Side-chain replacements in a nanobody designed against a winged helix-turn-helix regulator

The target was a winged helix-turn-helix transcriptional regulator from Micromonosporaceae, possibly a single domain of it: MSNVIKSVVNIIKLRWSVDILRALAKEPLRYTDLQLVITVSTGRTVYNRSFTEALRRLEDGRLIEHHIGPEGTAFYGLTQVGAELISLLDGLERWGARHPALC

The starting binder was a nanobody, numbered here sequentially along its chain: EVQLVESGGGLVQPGGSLRLSCAASGFTISSYGMAWFRQAPGKEREFVAESKSVDSTKYGASVVGRFTMSRDDSKNTVYLQMNSLRAEDTAVYYCAALRLRRGYGVTKYWGQGTLVTVSS

Predicted complex (target, then binder):
């Protein structure tokens, strides 16, 4: 069974997937707020089809989930696995910065 | 009361120019990322430009090189200079103010929009 690296790569290679994880690492967000944050941070229009597909794949992979927040409002948030993954990706970024020949 | 009021829209020929203004009241834009979006009939809202500070401006790929966004925090106003206008620039243009609310999403204010029509 375990081909976890291949599975993770297949999810995070989708357009917006890493951007979604990074935004949700800062705080939980509703669909439209998440879309807006990513649009502004990247300077690129986030069209619904590709965004919804990335959200679906991340949710199917249990990296994100719906949460009930203050006032009972539903929003997306990282799962524990998702939070661990973004921490690993941050570590990979730091490792890459220490090894500029790999970039 | 928080308001963003766009002005400067109108009818212009291809190749022409327009300057949009967005005046804010009820809050100070200095602590906000200010942005322009546009929406053409039957299409999703499209990012045009964002200014997080006087020195930090981003543009959508479809307008880069033709549009210039500026902000004047002392006048609580942002501007969009639109040059070399094309038919595909026809849209309602919206001003927005954006700031993260810790733990609870995004504080966002939207203007009512101003119509720009580029037609020969």
């Amino acid at each position: 069974m375990s081909n976890v690296i291949k599975s993770v790569v297949n999810i995070i290679k989708l357009r917006w997937s890493v951007d979604i994880l990074r935004a949700l690492a800062k705080e939980p967000l509703r669909y439209t707020d998440l879309q807006l944050v990513i649009t502004v941070s990247t300077g690129r229009t986030v069209y619904n089809r590709s965004f919804t597909e990335a959200l679906r794949r991340l949710e199917d992979g249990r990296l994100i989930e719906h949460h009930i927040g203050p006032e009972g409002t539903a929003f997306y948030g990282l799962t524990q696995v998702g939070a661990e993954l973004i921490s690993l990706l941050d570590g990979l970024e730091r490792w890459g910065a220490r090894h500029p020949a790999l970039c | 009361e928080v308001q963003l009021v766009e002005s400067g829209g109108g009818l212009v020929q291809p190749g022409g120019s327009l300057r949009l203004s967005c005046a804010a009241s009820g809050f100070t834009i200095s602590s906000y990322g200010m942005a322009w979006f546009r929406q053409a009939p039957g299409k999703e809202r499209e990012f045009v430009a964002e200014s997080k500070s006087v020195d930090s401006t981003k543009y959508g790929a479809s307008v880069v090189g033709r549009f210039t966004m500026s902000r004047d925090d002392s006048k609580n106003t942002v501007y969009l200079q639109m040059n070399s206008l094309r038919a595909e620039d026809t849209a309602v243009y919206y001003c927005a103010a954006l700031r993260l609310r810790r733990g609870y999403g995004v504080t966002k204010y939207w203007g009512q929009g101003t119509l720009v029509t580029v037609s020969s």

The site centred on helical target residues D33, L36, V37 and V40, flanked by loops carrying E27 and G43 to Y47. The nanobody met it with CDR2, CDR3 and framework residues F37, E44, F47 and W110. All structures and outcomes here were computed, with each verdict coming from a predicted interface rather than an experiment. Each candidate was built on and compared with the working design, the best one up to that point.

The first candidate, K108→T in CDR3, was predicted to be deleterious. The lysine had formed a salt bridge with target D33, which a short, uncharged threonine cannot reproduce. The model could not place this candidate reliably.

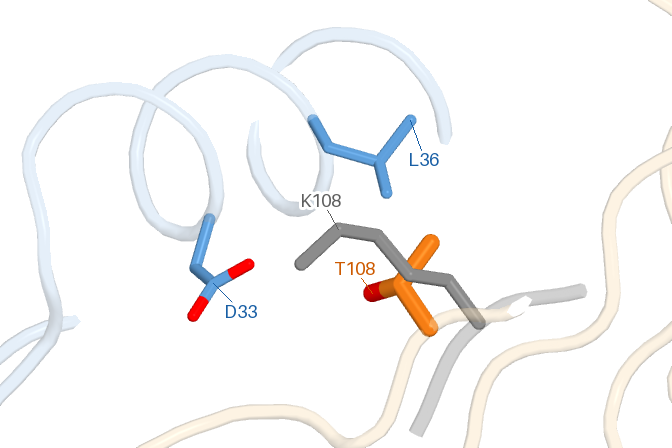
K108→T near target D33 and L36, with the old side chain gray, the new one orange and target residues blue. These views use one predicted model apiece and draw its polar contacts as dashes; a bond that most other predictions lack is treated as absent in the text.

K108→R was strongly disfavored by the calculation, and its pose was also uncertain. Arginine preserves the positive charge, so charge alone seemed insufficient. Its broad, flat guanidinium group may have fitted poorly beside target D33.

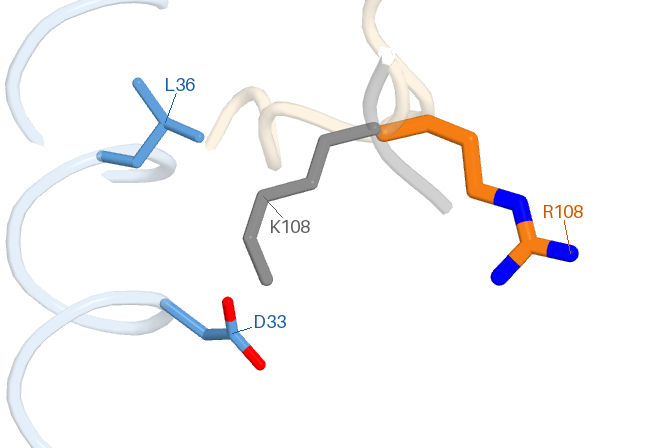
K108→R laid onto the earlier pose, near target D33 and L36.

With Y59→F + G103→R, predicted affinity decreased. Y59 in CDR2 had only grazed target G43, while G103 in CDR3 had hydrogen-bonded through its backbone to target E27. Arginine might seem a natural partner for that glutamate, but no dependable pose emerged, and neither replacement could be blamed individually.

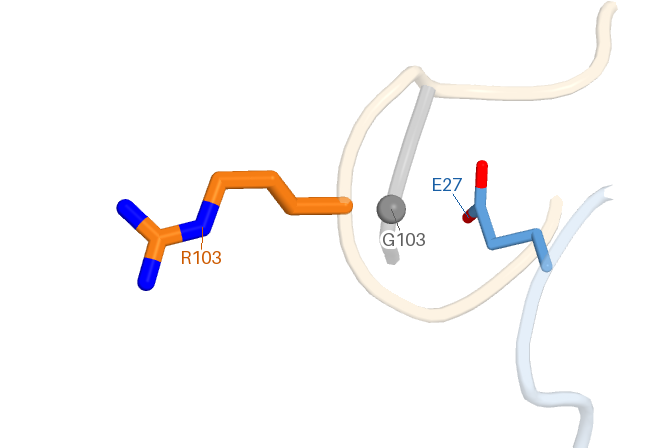
G103→R near target E27.

L100→R + V106→I, both in CDR3, was predicted to be beneficial. L100 had scarcely reached target E27 and V37. The longer arginine lay against both, formed a salt bridge with E27 and hydrogen-bonded to the backbone of target A23, although it also pressed against the like-charged target K26. Isoleucine, one carbon larger than valine, kept the contact with target D33 and added V37. Together these gains apparently outweighed the loss of backbone hydrogen bonds from binder F47 to target T45 and from binder G103 to target E27. This became the working design.

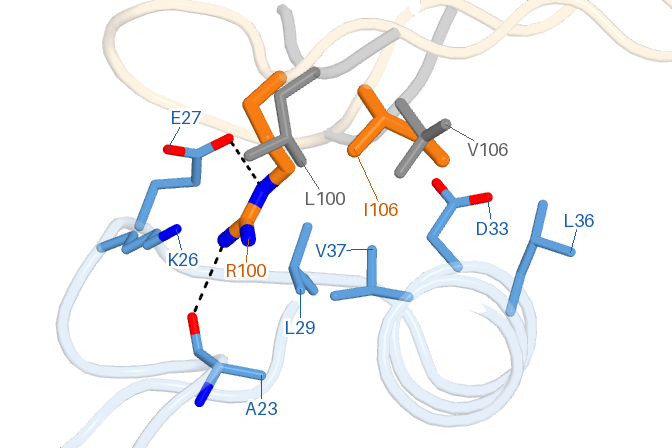
L100→R + V106→I among target A23, K26, E27, D33 and V37.

G103→Y + G105→Y was much less likely to bind, by the model, which found no convincing pose. Binder G103 had lightly brushed target E27 and P28, and G105 had made a backbone-to-backbone hydrogen bond with P28. Glycine permits close approaches and unusual backbone angles, so two aromatic rings may have crowded or reshaped the loop.

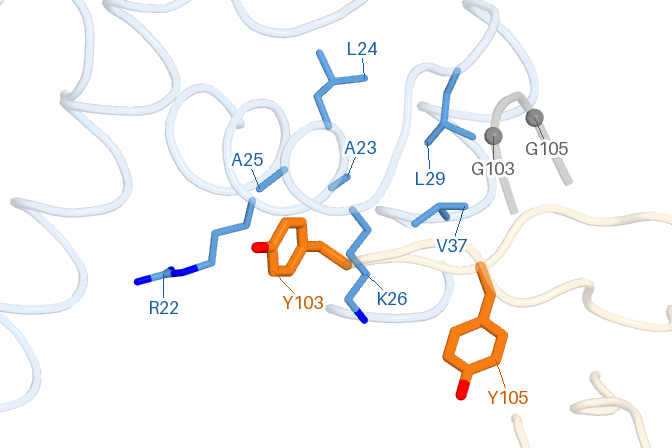
G103→Y + G105→Y laid onto the earlier pose, near target A23, K26, L29 and V37.

L98→I in CDR3 was predicted to be neutral and was not kept. Both isomers rested against target L36, suggesting that this hydrophobic contact tolerated a change in branching.

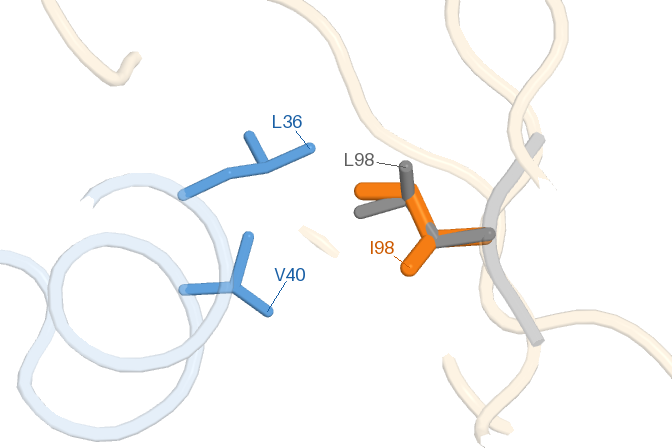
L98→I beside target L36 and V40.

I106→V + K108→T was inferior by the score. Valine stayed against target D33 and gained a backbone hydrogen bond to it, but no longer reached V37. Threonine gave up the D33 salt bridge for a glancing contact with target L36. Binder Y104 and G105 also lost contacts, with target G69 and P28 respectively. Framework hydrogen bonds to target N48 and T45 returned but evidently did not compensate. The result agreed with K108→T alone, leaving the valine's share unclear.

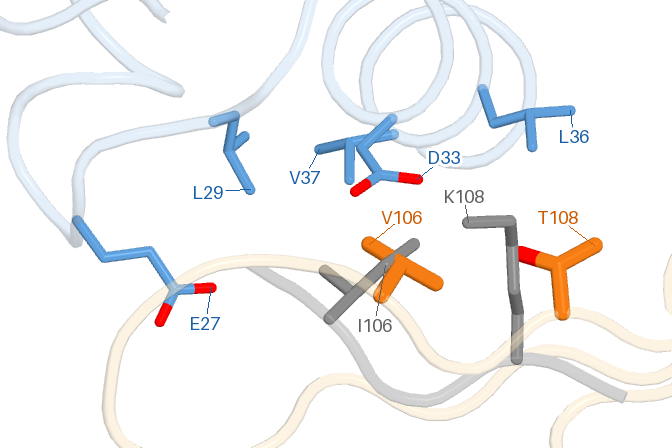
I106→V + K108→T near target D33, L36 and V37.

Predicted affinity decreased sharply with G105→N, and no reliable pose remained. The glycine's hydrogen bond to target P28 had used only backbone atoms, which asparagine also has. The likely problem was therefore a lack of room for the side chain, or a loop shape that needed glycine.

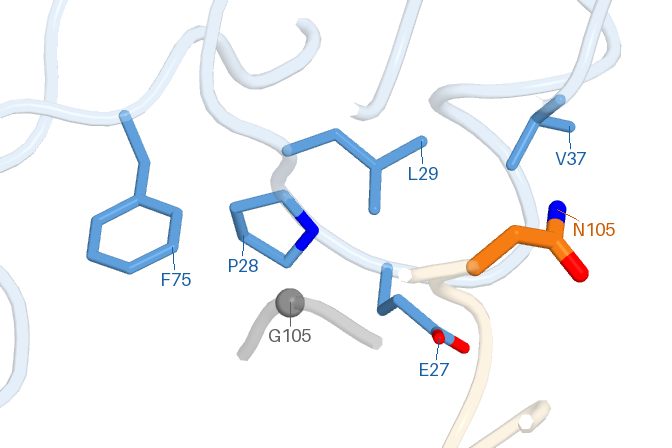
G105→N laid onto the earlier pose, near target E27, P28 and L29.

Y104→W in CDR3 left predicted affinity essentially unchanged. Tyrosine had lain against target P28, G69, P70 and F75, and the larger tryptophan retained these and added H67. The extra contact brought no clear advantage, so tyrosine stayed.

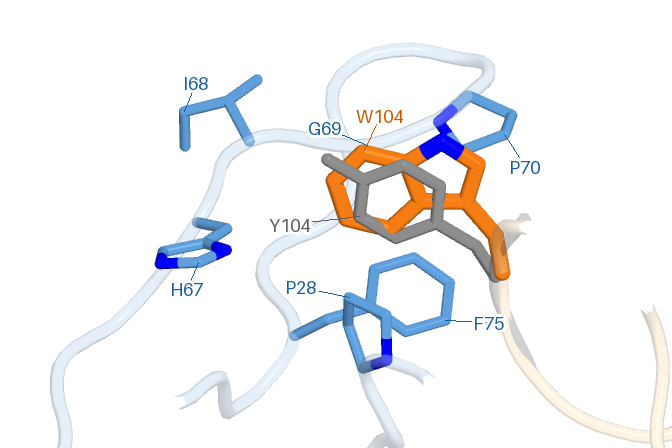
Y104→W among target P28, H67, G69, P70 and F75.

Y104→M + G105→S was heavily disfavored by the calculation and could not be placed with confidence. It removed both the ring lying against target P70 and F75 and the glycine bonded to target P28. Given the G105→N result, even a small serine could have been enough to cause this, though the methionine was not tested separately.

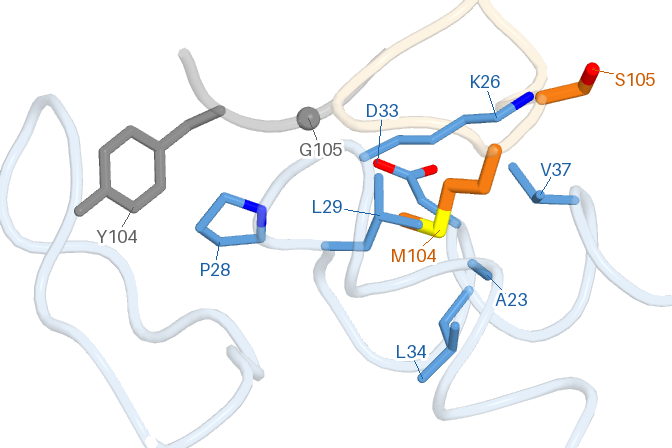
Y104→M + G105→S laid onto the earlier pose, near target K26, P28, L29 and V37.

Y104→E + I106→N was predicted to be strongly deleterious. It put a charged residue where tyrosine had met the largely nonpolar target P28, P70 and F75, and an amide where isoleucine had covered target D33 and V37. Polar groups are costly to bury without partners, which offered a plausible reason, but there was no trustworthy pose to check it against.

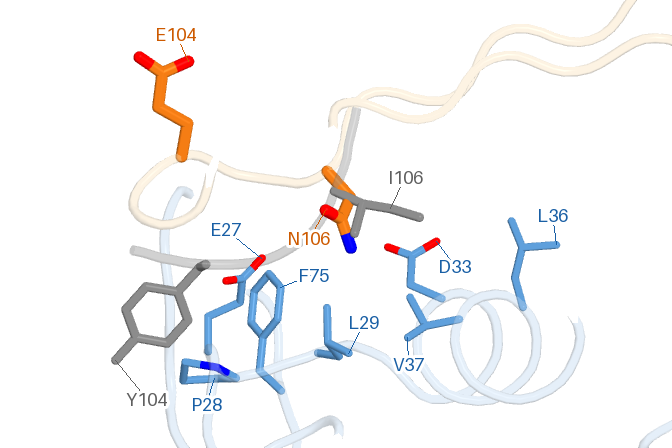
Y104→E + I106→N laid onto the earlier pose, near target P28, D33, V37 and F75.

R101→F in CDR3 was far inferior by the score, with the pose again unresolved. The arginine's contact had been a backbone hydrogen bond to target E27, which phenylalanine could in principle also make. The contacts did not explain so large an effect.

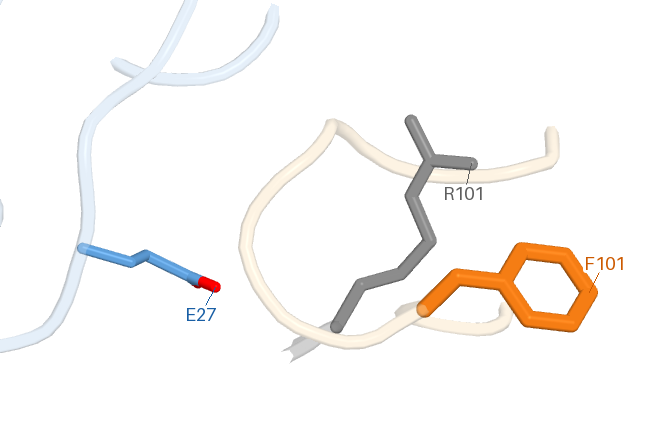
R101→F near target E27.

With E50→Y in CDR2, predicted affinity increased. Both residues lay against target V40, but an aromatic ring is probably a better neighbor for valine than a carboxylate that prefers water. In the framework, F37 gained contact with target T39, and E44 again touched target N48 and hydrogen-bonded to its backbone. Binder R100 lost its packing against target E27 but kept the salt bridge. Y50 joined the working design.

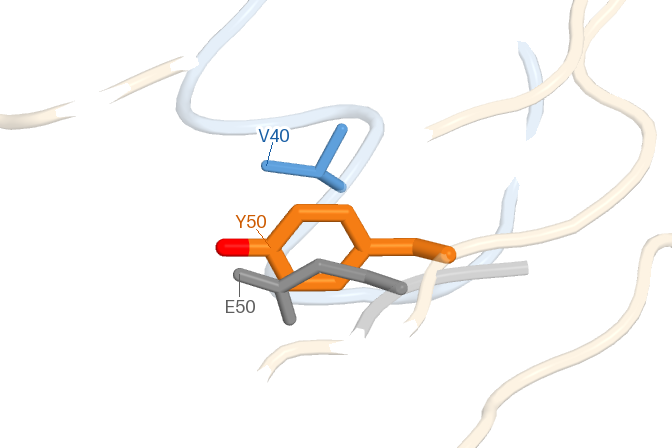
E50→Y beside target V40.

K58→R + Y104→I was predicted to be neutral. In CDR2, arginine reproduced the lysine's hydrogen bond to the backbone of target S41 and its contacts with S41 and G43. I104 held no consistent contact where tyrosine had met target P70 and F75, while binder I106 picked up target L29. The ring at 104 thus looked dispensable, although opposing effects could have cancelled. Neither replacement was retained.

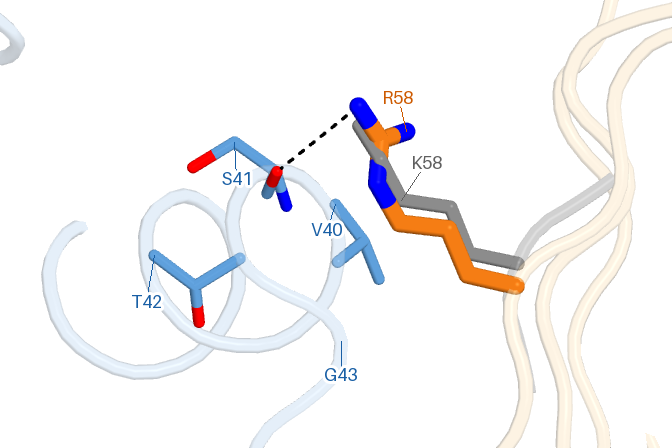
K58→R near target V40, S41, T42 and G43.

L98→T made the nanobody far less likely to bind, by the model. Threonine hardly reached target L36, which leucine had covered, and binder E44 lost contact with target Y47. Since isoleucine branches at the same carbon and had been tolerated, the likely cause was threonine's smaller size and polar hydroxyl.

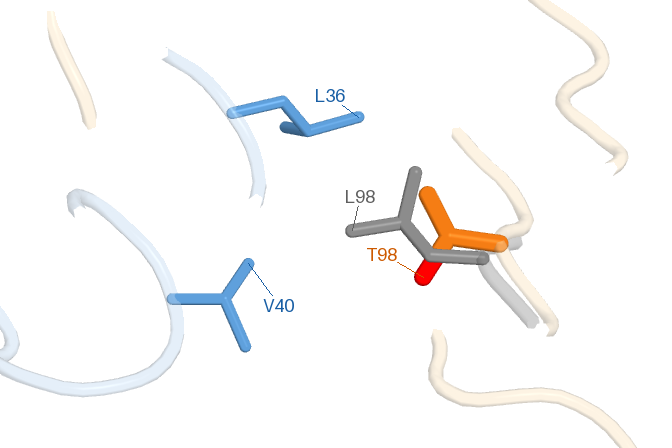
L98→T beside target L36 and V40.

L98→I + R100→W was favored by the calculation. Isoleucine kept the contact with target L36. Tryptophan gave up the arginine's salt bridge to target E27 and hydrogen bond to A23, but removed the positive charge beside K26 and spread across target A23, K26, E27, L29 and V37. Binder I106 also gained contact with target L29, and K108 with L36. Because L98→I alone had been neutral in an earlier design, tryptophan was the likelier source of the gain. Both replacements were kept.

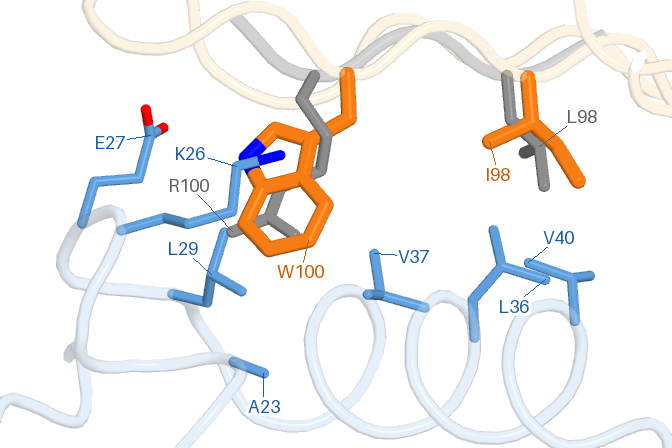
L98→I + R100→W among target A23, K26, E27, L29, L36 and V37.

That candidate was the best overall. It differed from the start by E50→Y + L98→I + L100→W + V106→I, had a confidently modelled interface and was far superior by the score: EVQLVESGGGLVQPGGSLRLSCAASGFTISSYGMAWFRQAPGKEREFVAYSKSVDSTKYGASVVGRFTMSRDDSKNTVYLQMNSLRAEDTAVYYCAAIRWRRGYGITKYWGQGTLVTVSS

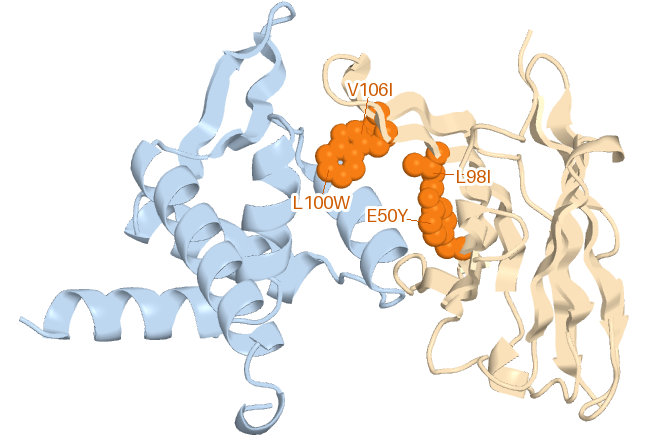
The final complex, with the target pale blue, the binder pale orange and side chains that differ from the start as orange spheres.

For this target, the predictions favored nonpolar coverage of the helical surface: tyrosine at binder position 50 against target V40, leucine or isoleucine at 98 against L36, and tryptophan at 100 across the patch from A23 to V37. Isoleucine at 106 added coverage of target L29 and V37, though it was never tested alone. Around this core, the calculation preferred lysine at 108 for target D33, glycine at 105 beside E27 and P28, and arginine over phenylalanine at 101. Framework F37, E44 and F47, never varied, covered target residues from L36 to N48, while positions 58 and 104 appeared more forgiving. The predictions argued against threonine at 98, threonine or arginine at 108, and added side chains at 105. With less certainty, since these came only in paired replacements, they also disfavored bulk at 103 and acidic or amide side chains at 104 and 106.